# A nanobody against coiled-coil-helix-coiled-coil-helix domain-containing protein 7

The binder covers a mostly helical surface of coiled-coil-helix-coiled-coil-helix domain-containing protein 7 from Polyphaga, where aromatic and aliphatic side chains lie among charged ones. All structures and binding effects here come from calculation, with no measurement behind them.

Target: MKNKDAETLNPCLKEQEQTYKCFHENNFDKDACQLHIENYKTCKAFWNSVRSDRRRKGIYPLLPPVEEREHIKKEYLQAK

Starting nanobody: EVQLVESGGGLVQAGGSLRLSCVASGISSNLDFMAWYRQPPGNERDWVATILGGETAYADSVKGRFTVSRDNAKNTLYLQMNSLEPEDTATYYCWDGLRDIWGQGTLVTVSS

Numbering runs sequentially along each chain, without an antibody scheme. Mutated residues belong to the binder, and the partners they touch belong to the target. Each candidate is built on and compared with the incumbent, the best design so far.

## Asn30Ser and Gly53Asp

Asn30 in CDR1 has no steady partner, and Gly53 in CDR2 grazes target Gln16 and Tyr40. The pair is predicted to weaken binding. No reliable pose emerges, but aspartate may fit poorly so close to the target.

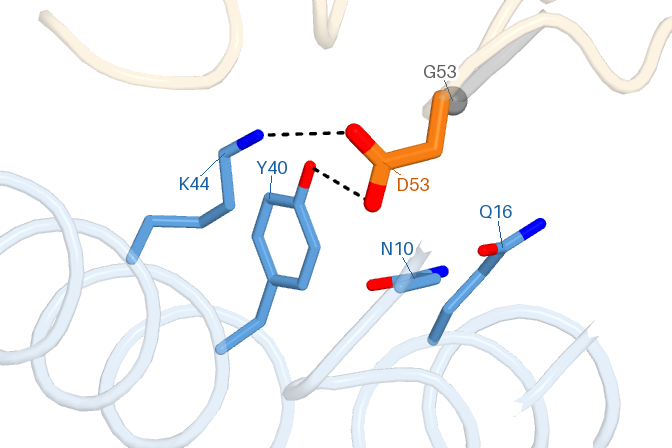
Gly53Asp near target Gln16 and Tyr40, with the old residue gray, the new one orange and the target's residues blue. Each close-up shows one of several predicted models, with close polar atoms joined by dashes; the text follows the consensus of the predictions, so the two can differ.

## Asp32Thr, Phe33Tyr, Thr50Asp and Thr56Asp

Asp32 hydrogen-bonds to target Tyr40 and forms a salt bridge with Lys44, while Phe33 rests against Phe23 and Ile37. Both threonines skim Tyr20, and Thr50 also skims Phe28. The predicted effect is negative, and the placement is uncertain. Losing the salt bridge and bringing polar groups toward hydrophobic residues could both contribute.

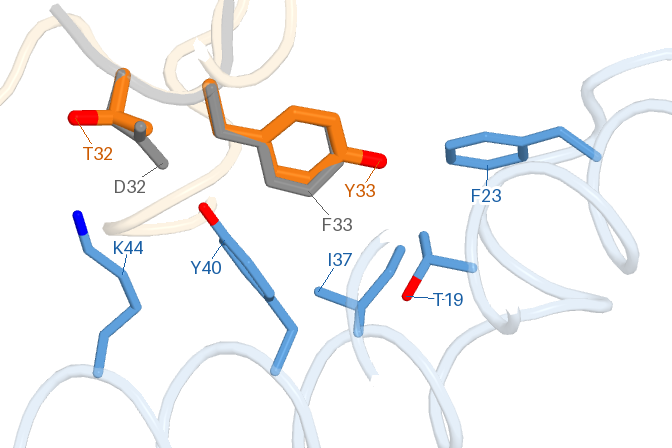
Phe33Tyr and Asp32Thr, laid onto the incumbent's pose, near target Phe23, Ile37, Tyr40 and Lys44.

## Thr56Asp, Ala57Ile, Trp95Phe and Leu98Asp

Thr56 brushes target Tyr20, and Ala57 meets Phe28. In CDR3, Trp95 lies against Lys30, while Leu98 contacts Tyr40 and Lys41 and hydrogen-bonds to the latter through its backbone. The modelled interface deteriorates sharply, leaving no trustworthy pose. A charge in place of Leu98's hydrophobic surface is one plausible cause.

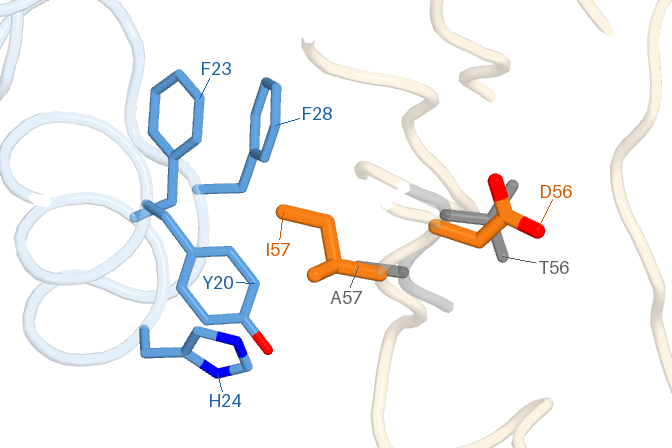
Ala57Ile and Thr56Asp near target Tyr20, Phe23 and Phe28.

## Leu98Phe and Asp100Asn

Leu98 sits against target Tyr40 and Lys41, and Asp100 forms a salt bridge with Lys30. This candidate is much less likely to bind, by the model. Asparagine removes the charge pairing, but without a dependable structure neither mutation can be singled out.

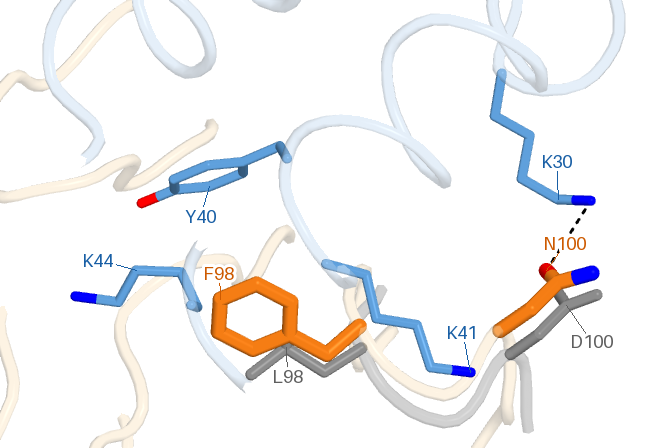
Leu98Phe and Asp100Asn near target Lys30, Tyr40 and Lys41.

## Gly53Asn and Asp100Ser

Gly53 lies at the edge of target Gln16 and Tyr40, while Asp100 pairs with Lys30. The change is computed to be strongly unfavorable, and the binder's position is unresolved. As with aspartate earlier, there may be little room for a side chain at 53.

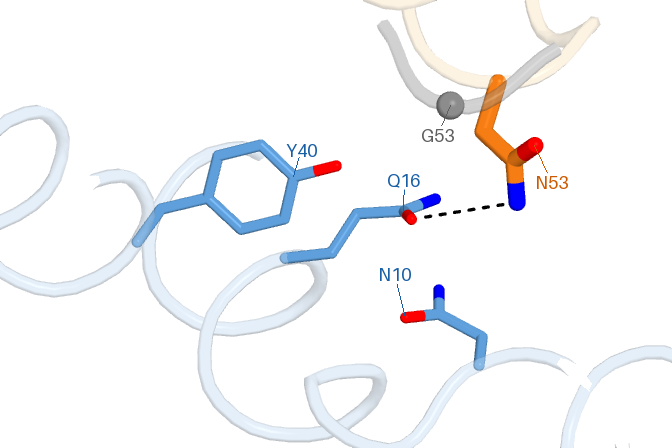
Gly53Asn near target Asn10, Gln16 and Tyr40.

## Phe33Leu and Leu98Phe

Phe33 covers target Phe23 and Ile37, and Leu98 covers Tyr40 and Lys41. Together the mutations are predicted to strengthen binding, and both enter the incumbent.

Leu33 keeps the same partners. Phe98 retains the packing and backbone hydrogen bond and also reaches Lys44, probably because a broad ring suits the hydrocarbon stems of lysines. Binder Asp32 now packs against Lys44, while binder Leu52 and Glu55 lose their backbone hydrogen bonds to Tyr20. Phe98 also appeared in a losing candidate, so its companion mutation evidently matters.

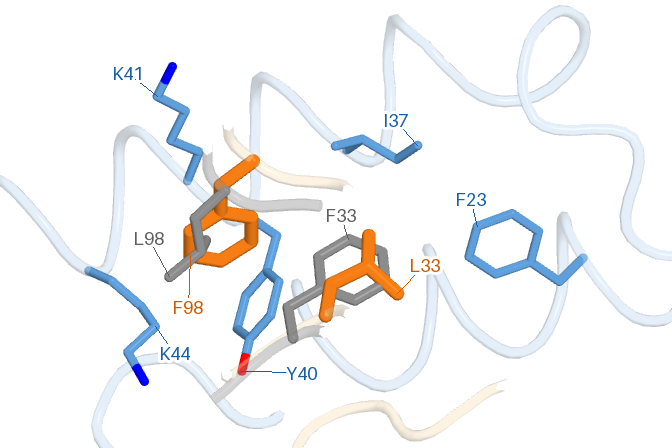
Leu98Phe and Phe33Leu with target Phe23, Ile37, Tyr40, Lys41 and Lys44.

## Asp32Trp and Leu52Trp

Asp32 engages target Tyr40 and Lys44, and Leu52 nestles among Gln16, Thr19, Tyr20, Phe23 and Tyr40. The predicted effect is strongly negative, with no credible pose. Tryptophan cannot keep the salt bridge and may overfill the space around 52.

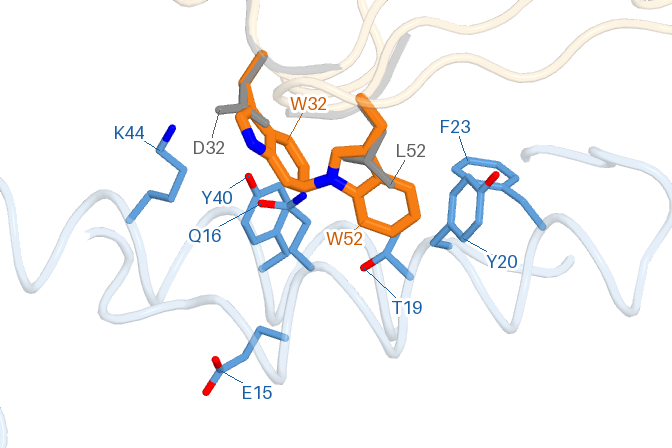
Leu52Trp and Asp32Trp, laid onto the incumbent's pose, near target Gln16, Tyr20, Tyr40 and Lys44.

## Glu55Val and Trp95Arg

Glu55 leans on target Tyr20, and Trp95 on Lys30. Here the modelled interface deteriorates greatly. The binder cannot be placed reliably, but arginine beside a lysine would invite repulsion.

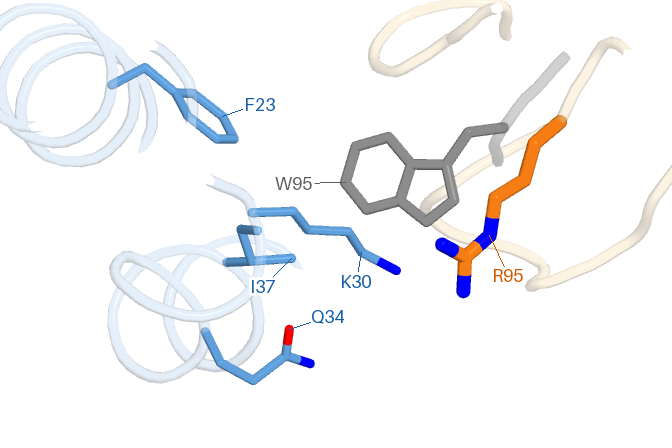
Trp95Arg near target Phe23, Lys30 and Gln34.

## Ser28Asn, Asn30Ser, Leu33Phe and Ala57Tyr

Ser28 has no steady partner, and Asn30 grazes target Lys44. Leu33 contacts Phe23 and Ile37, and Ala57 contacts Phe28. The set is predicted to weaken binding substantially.

Asn28 and Ser30 make no lasting contact, while Phe33 adds Thr19. Tyr57 trades Phe28 for Tyr20. Binder Leu52 gains a backbone hydrogen bond to Gln16, but binder Thr50 and Glu55 lose their packing against Phe28 and Tyr20, respectively. Poorer coverage of Phe28 may explain part of the loss.

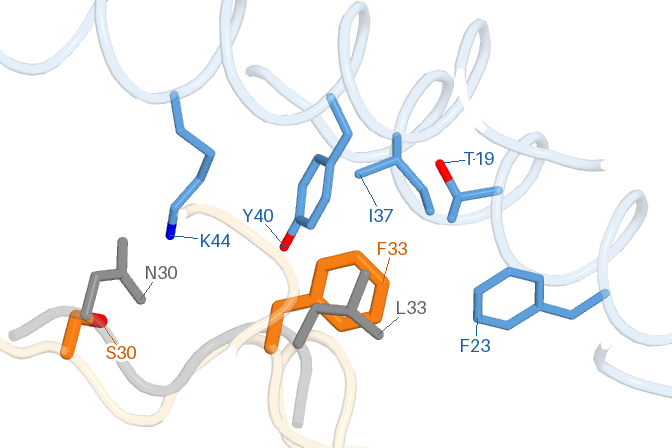
Leu33Phe and Asn30Ser with target Thr19, Phe23, Ile37 and Lys44.

## Glu55Arg and Ala57Met

Glu55 rests on target Tyr20, and Ala57 on Phe28. The modelled interface improves, so both mutations are carried forward.

Arg55 stays on Tyr20, and Met57 spans Tyr20 and Phe28, although binder Thr50 loses its packing on Phe28. Flexible methionine may fit between the rings, and arginine may suit the nearby target Glu17 better than glutamate does. Their separate contributions are unknown.

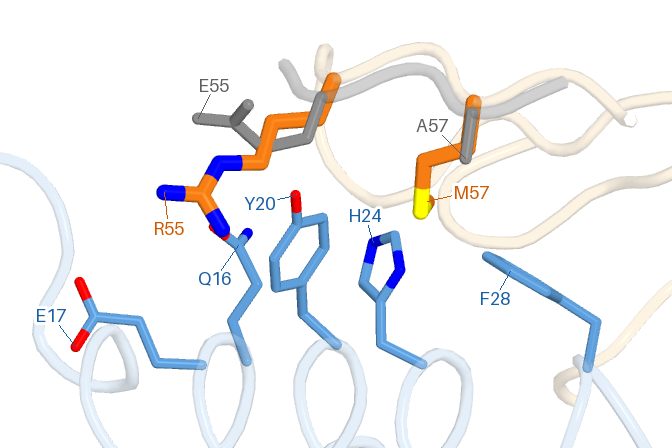
Ala57Met and Glu55Arg with target Glu17, Tyr20 and Phe28.

## Gly54Leu and Arg99Asn

Neither Gly54 nor Arg99 holds a steady contact. Predicted binding is essentially unchanged, and the incumbent stays. Leu54 finds no partner and Asn99 only brushes target Lys41, consistent with both lying at the margin.

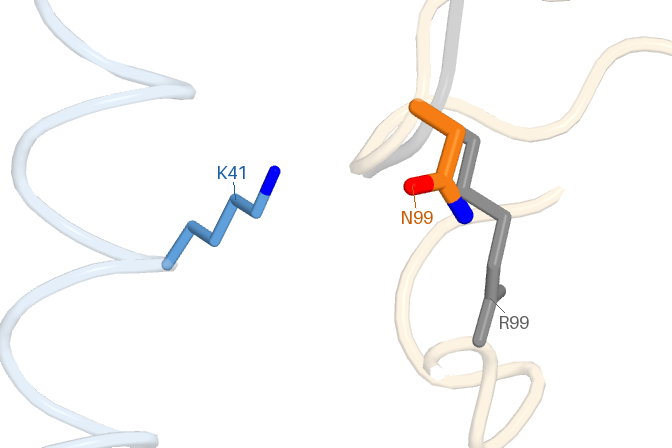
Arg99Asn beside target Lys41.

## Asp32Glu, Gly53Ile, Arg55Val and Asp100Tyr

Asp32 engages target Tyr40 and Lys44, Gly53 skims Gln16 and Tyr40, Arg55 lies on Tyr20, and Asp100 pairs with Lys30. By the model, this candidate is far less likely to bind, and its pose is uncertain. Glutamate preserves the charge at 32 but lengthens its reach, while isoleucine may crowd position 53.

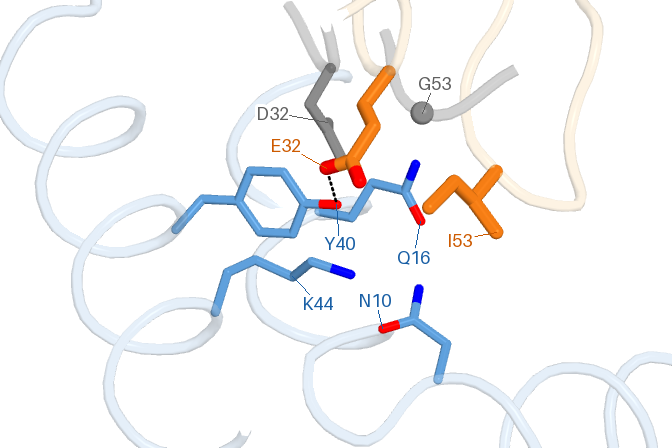
Asp32Glu and Gly53Ile near target Gln16, Tyr40 and Lys44.

## Ser29Ala and Arg99Asn

Ser29 and Arg99 both lack a lasting partner. The predicted effect is about neutral, and neither mutation is kept. Ala29 stays clear of the target and Asn99 again grazes Lys41, so the interface hardly changes.

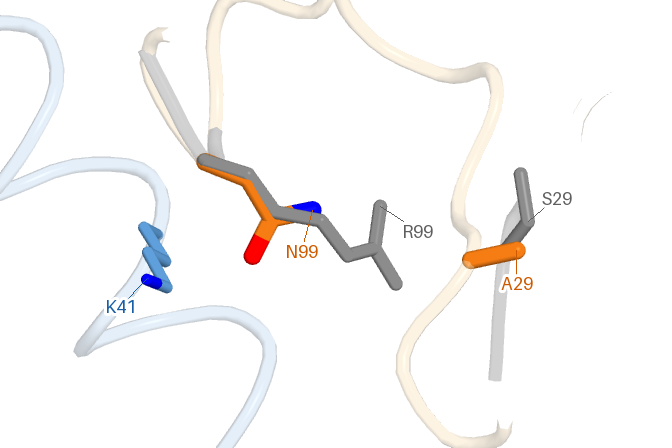
Arg99Asn and Ser29Ala, with target Lys41.

## Asp32Tyr, Leu33Tyr, Leu52Ile and Met57Phe

Asp32 contacts target Tyr40 and Lys44, and Leu33 contacts Phe23 and Ile37. Leu52 sits among Gln16, Thr19, Tyr20, Phe23 and Tyr40, while Met57 spans Tyr20 and Phe28. The combination is computed to be highly unfavorable and yields no dependable pose. Added rings and altered branching may disrupt the fit, and the Lys44 salt bridge is no longer possible.

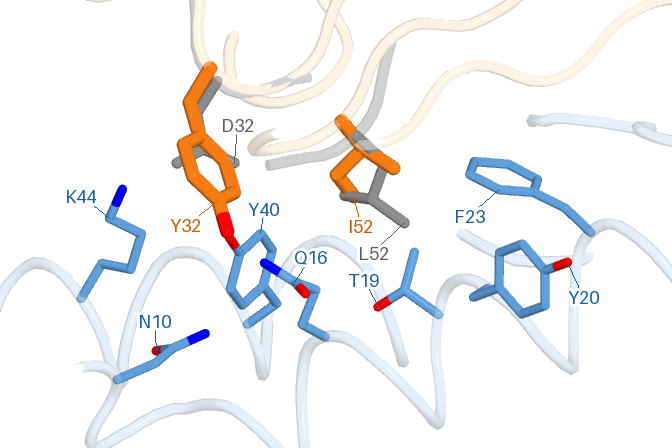
Leu52Ile and Asp32Tyr, laid onto the incumbent's pose, near target Tyr20, Phe23, Tyr40 and Lys44.

## Ser28Gly, Gly54Leu, Trp95Tyr and Asp100Gln

Ser28 and Gly54 have no steady partners. Trp95 packs against target Lys30, and Asp100 forms a salt bridge with it. The predicted effect is positive, and all four mutations join the incumbent.

Gly28 remains out of contact, Leu54 brushes Gln16, and Tyr95 stays on Lys30. Gln100 gives up the salt bridge, which thus appears dispensable here, and only skims Gln34. Binder Tyr37 gains packing on Lys30, and Met57 on Phe23, while Asp32 loses its Tyr40 hydrogen bond and its packing on Lys44. The smaller ring at 95 may let the surfaces settle together, though no candidate isolates it.

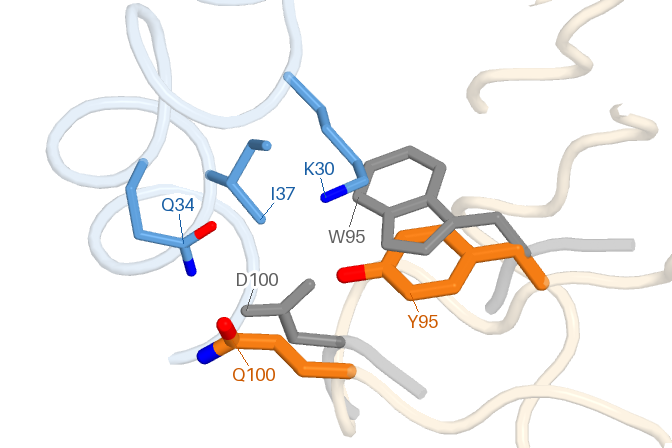
Trp95Tyr and Asp100Gln with target Lys30, Gln34 and Ile37.

## Gly53Pro and Arg55Asp

Gly53 grazes target Gln16 and Tyr40. Arg55 lies on Tyr20 and, in this incumbent, forms a salt bridge with Glu17. The pair is predicted to weaken binding greatly.

The binder adopts a different pose, with Pro53 against Gln16 and Tyr20. Asp55 makes a backbone hydrogen bond to Glu17 but brings a like charge close to it. Repulsion and a stiffened loop are both plausible causes.

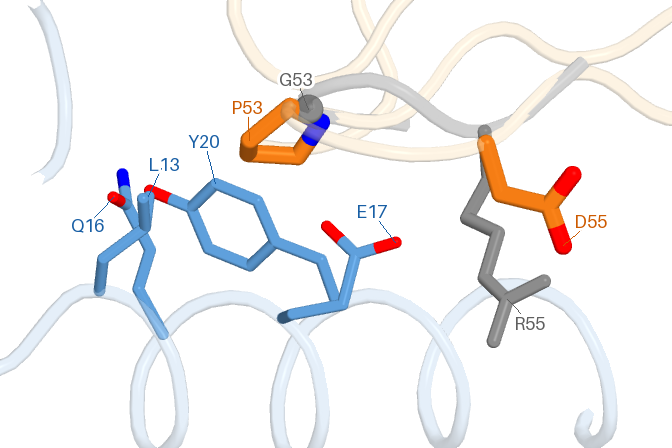
Gly53Pro and Arg55Asp near target Gln16, Glu17 and Tyr20, with the old binder laid onto the new pose.

## Leu54Phe, Arg55Glu, Tyr95Phe and Gly97Val

Leu54 brushes target Gln16, Arg55 engages Glu17 and Tyr20, Tyr95 rests on Lys30, and Gly97 skims Gln34 and Ile37. The modelled interface deteriorates severely, and no reliable placement is found. Glu55, though present in earlier incumbents, forfeits the Glu17 salt bridge, and valine may crowd position 97.

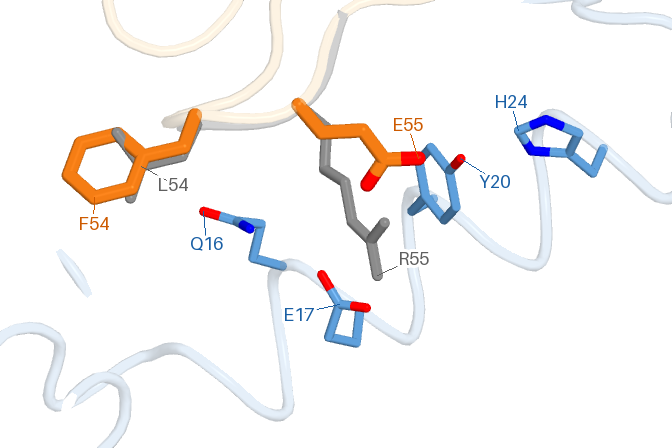
Arg55Glu and Leu54Phe, laid onto the incumbent's pose, near target Gln16, Glu17 and Tyr20.

## The best design

The best design carries Ser28Gly, Phe33Leu, Gly54Leu, Glu55Arg, Ala57Met, Trp95Tyr, Leu98Phe and Asp100Gln. It is predicted to bind far better than the start, with moderate confidence in the modelled interface.

Final nanobody: EVQLVESGGGLVQAGGSLRLSCVASGIGSNLDLMAWYRQPPGNERDWVATILGLRTMYADSVKGRFTVSRDNAKNTLYLQMNSLEPEDTATYYCYDGFRQIWGQGTLVTVSS

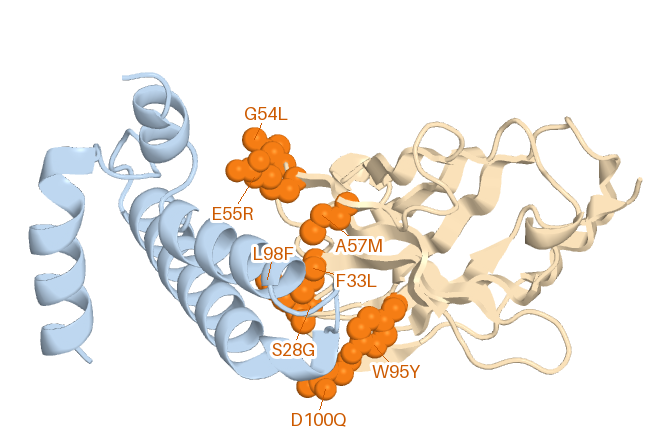
The whole final complex, with the target pale blue, the binder pale orange and side chains that differ from the start as orange spheres.

## What this target wants

The predictions favor nonpolar side chains over the target's aromatic patch. Binder Leu33 covers Phe23 and Ile37, Leu52 fits among Tyr20, Phe23 and Tyr40, and Met57 spans Tyr20, Phe23 and Phe28, with framework Trp47 also on Phe28.

They favor aromatic rings against the target's lysines: binder Tyr37, Tyr95 and Trp102 on Lys30, and Phe98 on Lys41 and Tyr40. Complementary charges flank the patch, with binder Asp32 pairing with Lys44 and Arg55 with Glu17. Binder positions 29, 54 and 99 appear more tolerant.

The predictions disfavor replacing binder Asp32, Leu52 or Gly53, putting rings at 57 or a charge at 95 or 98, and returning to an acid at 55. Because every candidate combines mutations, these preferences remain inferences from groups of changes.